The target was a YbaK/aminoacyl-tRNA synthetase-associated domain-containing protein from the DPANN group.

Target sequence: MEHSLESYLKKLDIKYKEHKHKAVFTVEEHDTTQDAMPSGILHTKNLFLKDNKGNFYLVCMYAKKPLDMKSLRKKFGVKKLHFAAPEELKAHLNLTPGSVSIFGMIHAKEVKLLLDEQVWKADLVGFHPNMNTSTLELTHKDLKKFYDSLKSEKEIINLEDEA

Starting minibinder sequence: QEEEFRSLVYLVEQIPYADDEDQLENLEEMIVRLLEQVAEQSGNSKQIQKVIREIRRLFRRARKKMSKKALRKLRNEVYRLIKDLFKDQ

Predicted starting complex, target first:
């Protein structure tokens, strides 16, 4: 776990279960690692996006849910959405590639969090702790503590009704 | 080398999420740019340029279909090329 994240979670008394694993880089490696974890954990995918006006968004959603970029552009009122470059990930979230998660929001510089309502409502959720060698399992109670602590712009969105 | 590999995999893993040709082209150009940076840092410029040409061919093929299946195939093929390239470095 990233040291600054560990300190942040301790300070807020946010509880989790840590599942250590080999470093994961690809969707197939993530899928294999997730399948080996206890059932009932809703795993997430995290997309770092940039619009045509230079605004940055971290979209955290259920890993198996289809992404609809056209729907997101309409929702944001923007002409284009692009995948942010790796250097933008470092500059705005202080993250390395392969470990993008909601926890990157502790470092956020001008990034809006968009959290899938399905992730919000889940009993147990899984996120990388800003490193790709473990997954933190959180309850909704502890996810709510984390979410409420964030100072950045944030919104819980319904990705299924906005299509 | 490790940092560049991680950045390339980050970009490659986003390929199946592209839903138009502009997003796919943007990913292609970022991947090629990073590979050109790697070529400047190593003595394997000719090998890397061969990989870049193959990557561009694969992206061109995928743009003709833009189906989720075609994009997953593209992601897998490009990942294999990059993995093999960095295994030889």
């Amino acid at each position: 776990m990233e040291h600054s994240l560990e300190s942040y979670l301790k300070k807020l008394d946010i509880k989790y279960k840590e599942h250590k694993h080999k470093a994961v880089f690809t969707v197939e490696e993530h899928d294999t690692t997730q399948d080996a974890m206890p059932s009932g954990i809703l795993h997430t995918k995290n997309l770092f996006l940039k619009d045509n006006k230079g605004n940055f968004y971290l979209v955290c959603m259920y890993a198996k849910k289809p992404l609809d970029m056209k729907s997101l552009r309409k929702k944001f009122g923007v002409k284009k959405l692009h995948f942010a470059a790796p250097e933008e990930l470092k500059a705005h979230l202080n993250l390395t590639p392969g470990s993008v998660s909601i926890f990157g929001m502790i470092h956020a510089k001008e990034v809006k969090l968009l959290l899938d309502e399905q992730v919000w409502k889940a009993d147990l959720v899984g996120f990388h702790p800003n490193m790709n060698t473990s997954t933190l399992e959180l309850t909704h109670k502890d996810l709510k503590k984390f979410y409420d602590s964030l100072k950045s712009e944030k919104e819980i969105i319904n990705l299924e009704d906005e299509a | 080398q490790e940092e560049e590999f991680r950045s390339l995999v980050y970009l490659v893993e986003q390929i199946p999420y592209a839903d138009d040709e502009d997003q796919l082209e943007n990913l292609e150009e970022m991947i090629v740019r990073l590979l050109e940076q790697v070529a400047e840092q190593s003595g394997n410029s000719k090998q890397i340029q061969k990989v870049i040409r193959e990557i561009r061919r694969l992206f061109r093929r995928a743009r003709k279909k833009m189906s989720k299946k075609a994009l997953r195939k593209l992601r897998n093929e490009v990942y294999r090329l990059i993995k093999d390239l960095f295994k030889d470095q």

All structures and binding effects here were computed, and only experiments could confirm them.

## Trial 1: Q23F and R33N

With Q23F and R33N in place, the binder was predicted to bind more loosely. In its second helix, Q23 had packed against target M69 and hydrogen-bonded to the backbone of L81. Phenylalanine reached H82 and F83 but could not make that bond, while N33 gave up a marginal contact with target E87. Binder Y17 also lost its packing on target K45 and L47, suggesting that the new ring disturbed its surroundings.

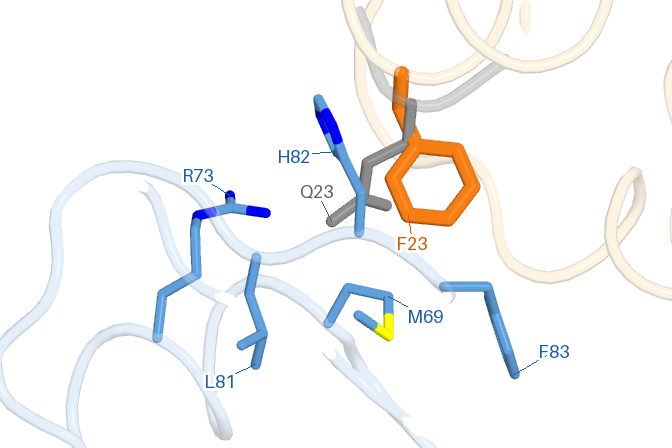
Q23F near target M69, L81, H82 and F83, with the old side chain gray, the new one orange and target residues blue. These views use one predicted model apiece and draw its polar contacts as dashes; only those that persist from model to model count as bonds in the text.

## Trial 2: E13Q and Y79F

The E13Q/Y79F variant's predicted affinity was maintained. In the binder's first helix, E13 had packed on target T26 and V27 and hydrogen-bonded to the V27 backbone, whereas glutamine only grazed the surface. In the fourth helix, F79 rested on target F25 instead of T26. Neither the glutamate's charge nor the tyrosine's hydroxyl seemed essential.

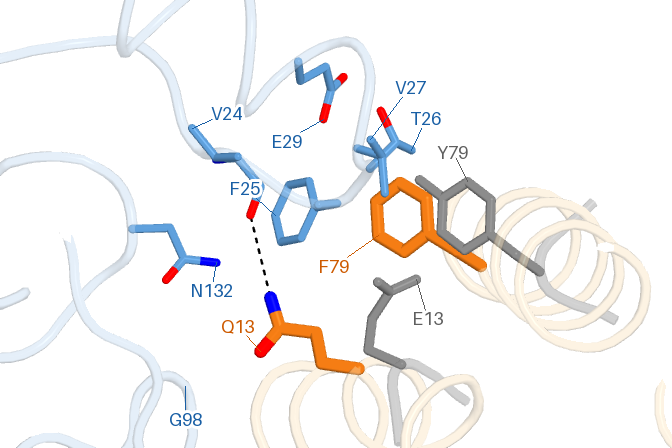
E13Q and Y79F near target F25, T26 and V27.

## Trial 3: V9H and L34D

Carrying V9H and L34D, the modelled complex appeared as stable as the running best. Histidine gave up the valine's packing on target F25, and position 34 stayed at the fringe of target P86. Binder Y10 gained contacts with target L89 and V100, which may have offset the loss.

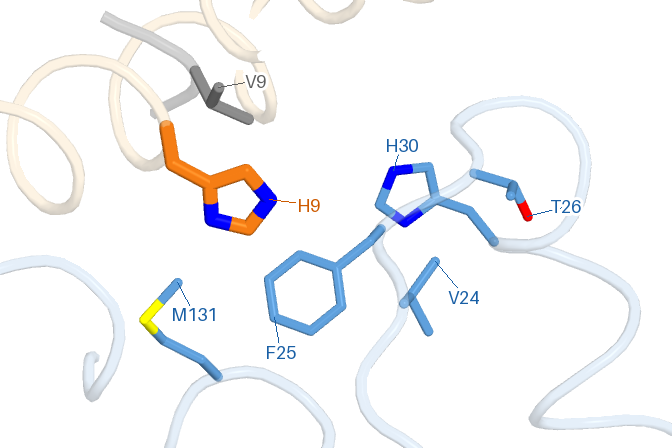
V9H near target V24, F25 and T26.

## Trial 4: R6L and E13Q

Set against the running best, the R6L/E13Q variant was indistinguishable in predicted binding. Leucine kept the arginine's contact with target F25 and added P97, so a nonpolar side chain seemed sufficient there. Binder Q13 again lost the hydrogen bond to target V27.

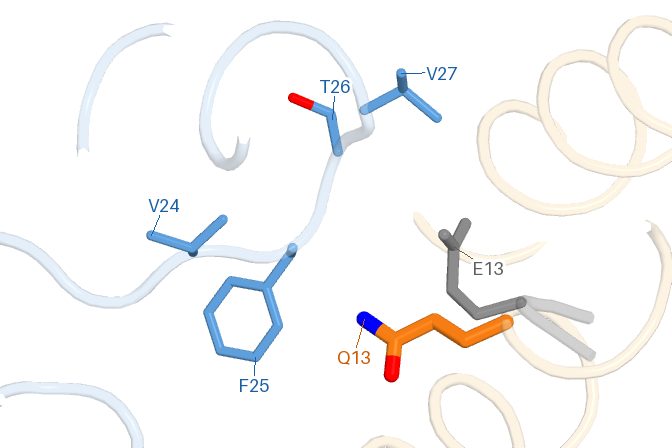
E13Q near target V24, F25, T26 and V27.

## Trial 5: L11Q and Y79F

The L11Q/Y79F mutant looked like a step backward in predicted binding. Binder residues 11 and 79 still touched target P86 and T26, respectively, but binder Y10 lost its packing on P86 and its hydrogen bond to the target's A84 backbone. Since Y79F had been tolerated earlier, the likelier cause was the polar glutamine against a nonpolar proline ring.

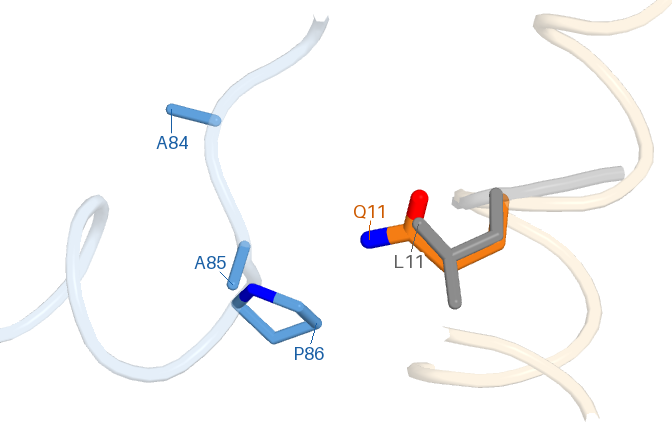
L11Q near target A84, A85 and P86.

## Trial 6: Y17L and L27E

In terms of predicted binding, Y17L with L27E fell behind the running best. Binder Y17 had lain across target K45, L47, L67 and F83, but the shorter leucine made no lasting contact. Binder L27 had also packed on F83, which glutamate scarcely reached. Both replacements withdrew packing from the same aromatic ring, and either could have been responsible.

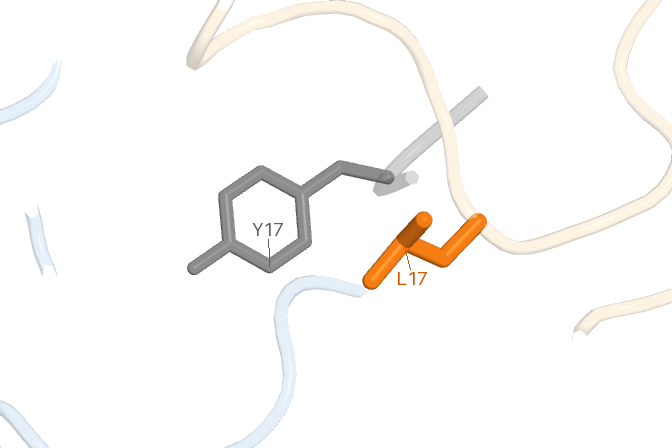
Y17L, with the old binder laid onto the new pose and no target residue near enough to draw.

## Trial 7: E13K and Y17F

Once E13K and Y17F were introduced, the binder was expected to bind as before. Phenylalanine preserved the packing on target K45, L47 and F83, suggesting that the hydroxyl was dispensable. Lysine traded the glutamate's contacts for packing on target F25 and a hydrogen bond to the V24 backbone, so position 13 accommodated even a charge reversal.

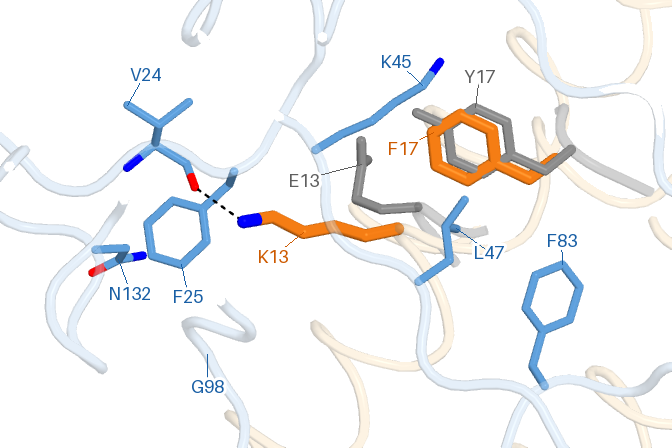
E13K and Y17F near target V24, F25, K45, L47 and F83.

## Trial 8: Q23Y and K68W

The Q23Y/K68W variant's predicted affinity decreased sharply. Tyrosine packed on target H82 and F83, abandoning both M69 and the hydrogen bond to L81. As with Q23F, binder Y17 lost hold of target K45 and L47, which strengthened the suspicion that rings fitted poorly at position 23. Binder residue 68 had no stable target contact in either form, although an indirect effect of tryptophan remained possible.

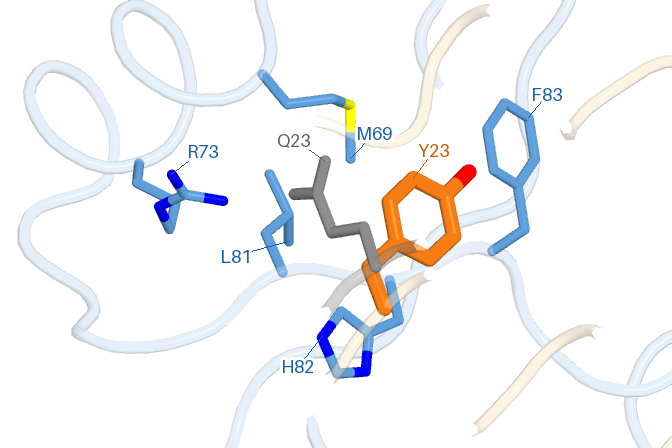
Q23Y near target M69, L81, H82 and F83.

## Trial 9: E13S and Q23D

Carrying E13S and Q23D, the modelled complex appeared far less stable than the running best. Serine made no lasting target contact, and aspartate only brushed target M69 and L81. The salt bridge from binder D20 to target R73 also disappeared. Both new side chains were probably too short, and aspartate's charge may have suited the nonpolar M69 poorly.

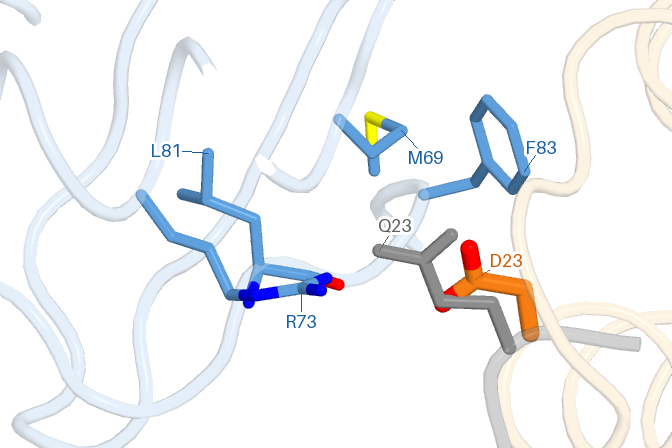
Q23D near target M69, R73, L81 and F83.

## Trial 10: V9F and L11H

Compared with the running best, the V9F/L11H variant was markedly inferior in predicted binding. Phenylalanine still packed on target F25, and histidine touched P97 as well as P86. However, binder S7 and Y10 both lost contact with P86. The two rings may have shifted the first helix, though their separate effects were unknown.

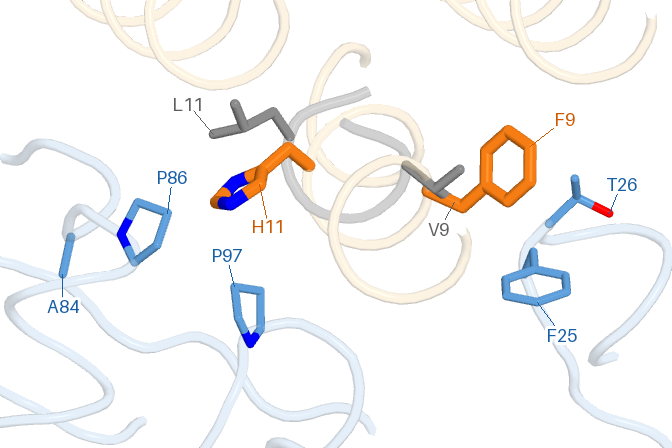
V9F and L11H near target F25, P86 and P97.

## Trial 11: D19Q and N76D

The D19Q/N76D mutant looked like an even trade in predicted binding. In the binder's loop, D19 had formed a salt bridge with target R73 but sat near the like-charged D68. Glutamine removed both the attraction and the repulsion, which may have cancelled, and hydrogen-bonded to the backbone of target L67 and M69 instead of M69 and K70. Binder D76 merely grazed target T26.

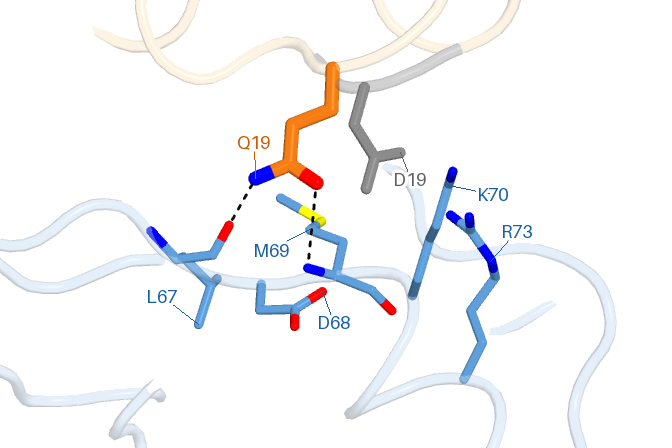
D19Q near target L67, D68, M69, K70 and R73.

## Trial 12: Q23L and K68L

For predicted binding, Q23L with K68L was neither a gain nor a loss. Leucine at 23 packed on target M69, H82 and F83 without hydrogen-bonding to L81, and binder residue 68 still had no stable target contact. That bond therefore seemed replaceable. Across the variants at 23, a medium-sized, uncharged side chain appeared to fit best.

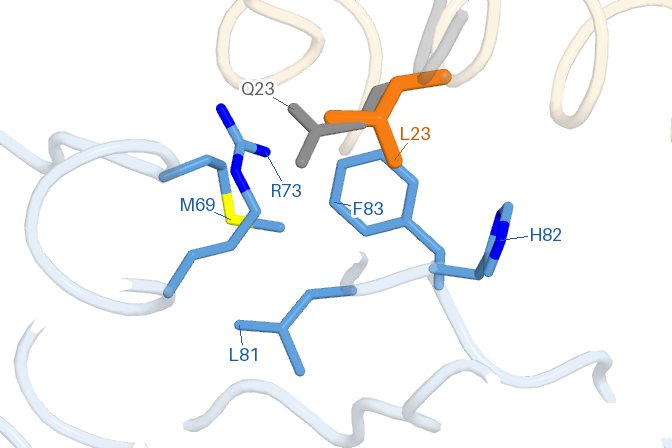
Q23L near target M69, L81, H82 and F83.

## Trial 13: E3Y and Q14L

With E3Y and Q14L, the binder was predicted to bind more tightly. E3 had made no lasting target contact, whereas tyrosine packed on target P97. Leucine kept the glutamine's contact with target F83 while presumably offering it a better, nonpolar partner. Binder Y10 also gained packing on target L89. Either replacement could have supplied the benefit, and both were carried into the new running best.

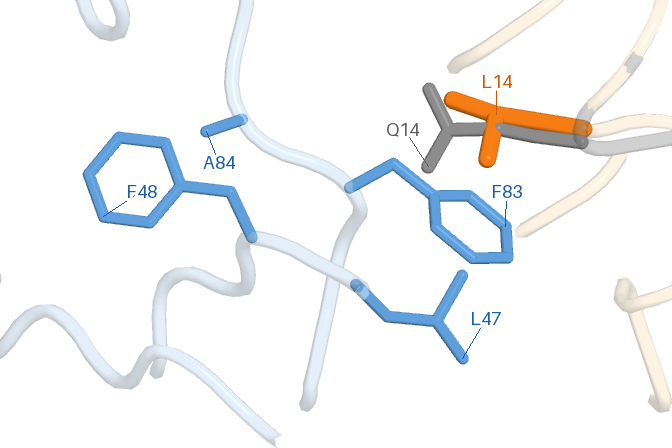
Q14L near target L47, F48, F83 and A84.

## Trial 14: Y17E and M30L

Added to that design, Y17E and M30L increased the predicted affinity. Glutamate lost the tyrosine's contact with target L67 but retained packing on K45, L47 and F83 and formed a salt bridge with K45. Leucine packed on target A85 as methionine had, and binder N26 gained a hydrogen bond to the target's F83 backbone.

The charge pairing was a plausible source of the gain, although it was not isolated from M30L. Binder Y10 lost its contacts with target A84 and P86, so these were evidently not indispensable. Both replacements joined the running best.

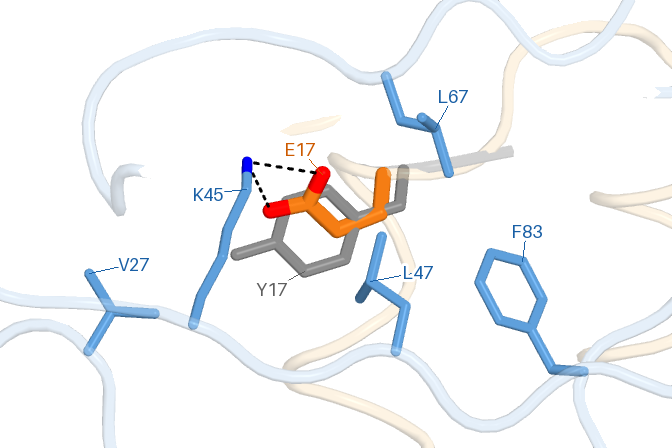
Y17E near target K45, L47, L67 and F83.

## Trial 15: L11I and E13D

Carrying L11I and E13D, the modelled complex appeared as stable as the running best. Isoleucine preserved nonpolar packing on target P86, and aspartate kept the contact with target T26 and the hydrogen bond to the V27 backbone. These conservative replacements were not carried forward.

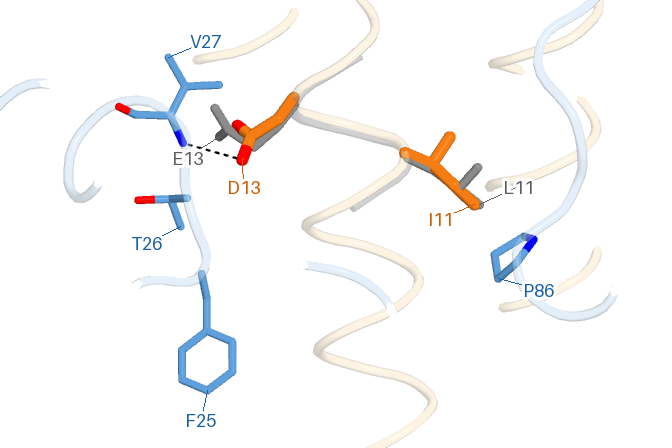
L11I and E13D near target T26, V27 and P86.

## The resulting design

The best design came from trial 14 and combined E3Y, Q14L, Y17E and M30L. Its predicted binding was far better than that of the starting design, and its interface was modelled with confidence.

Final sequence: QEYEFRSLVYLVELIPEADDEDQLENLEELIVRLLEQVAEQSGNSKQIQKVIREIRRLFRRARKKMSKKALRKLRNEVYRLIKDLFKDQ

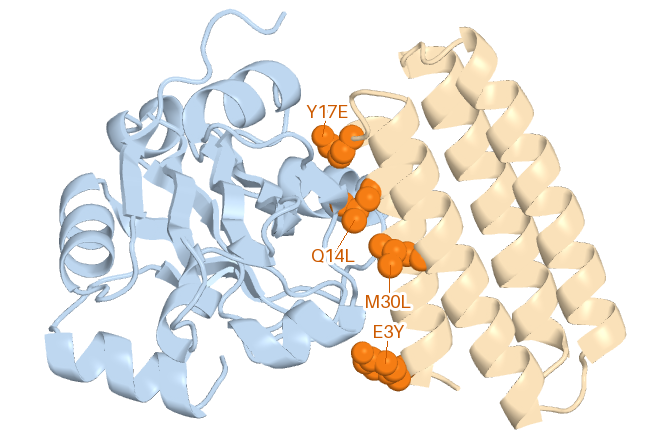
The whole final complex, with the target pale blue, the binder pale orange and side chains that differ from the start as orange spheres.

## What the predictions favored

The predictions favored nonpolar packing around target F83, supplied by binder L14 and L27, with L30 on neighboring A85. Target P86 was best met by leucine or isoleucine at binder position 11, and target P97 was covered by binder Y3 and Y10. Position 17 appeared to need a side chain that reached target K45, L47 and F83. Aromatic rings did so, and the glutamate of the best design added a complementary charge.

Beside target M69, binder position 23 suited glutamine or leucine. Polar contacts completed the interface, with binder D20, D22 and R33 forming salt bridges to target R73, K80 and E87, and binder N26 bonding to the F83 backbone. Binder positions 6, 13, 19 and 79 tolerated some variation.

The replacements to avoid were rings or aspartate at 23, polar side chains at 11, and those that withdrew packing from target F83. Because every trial paired two replacements, these preferences remained inferences about predicted binding.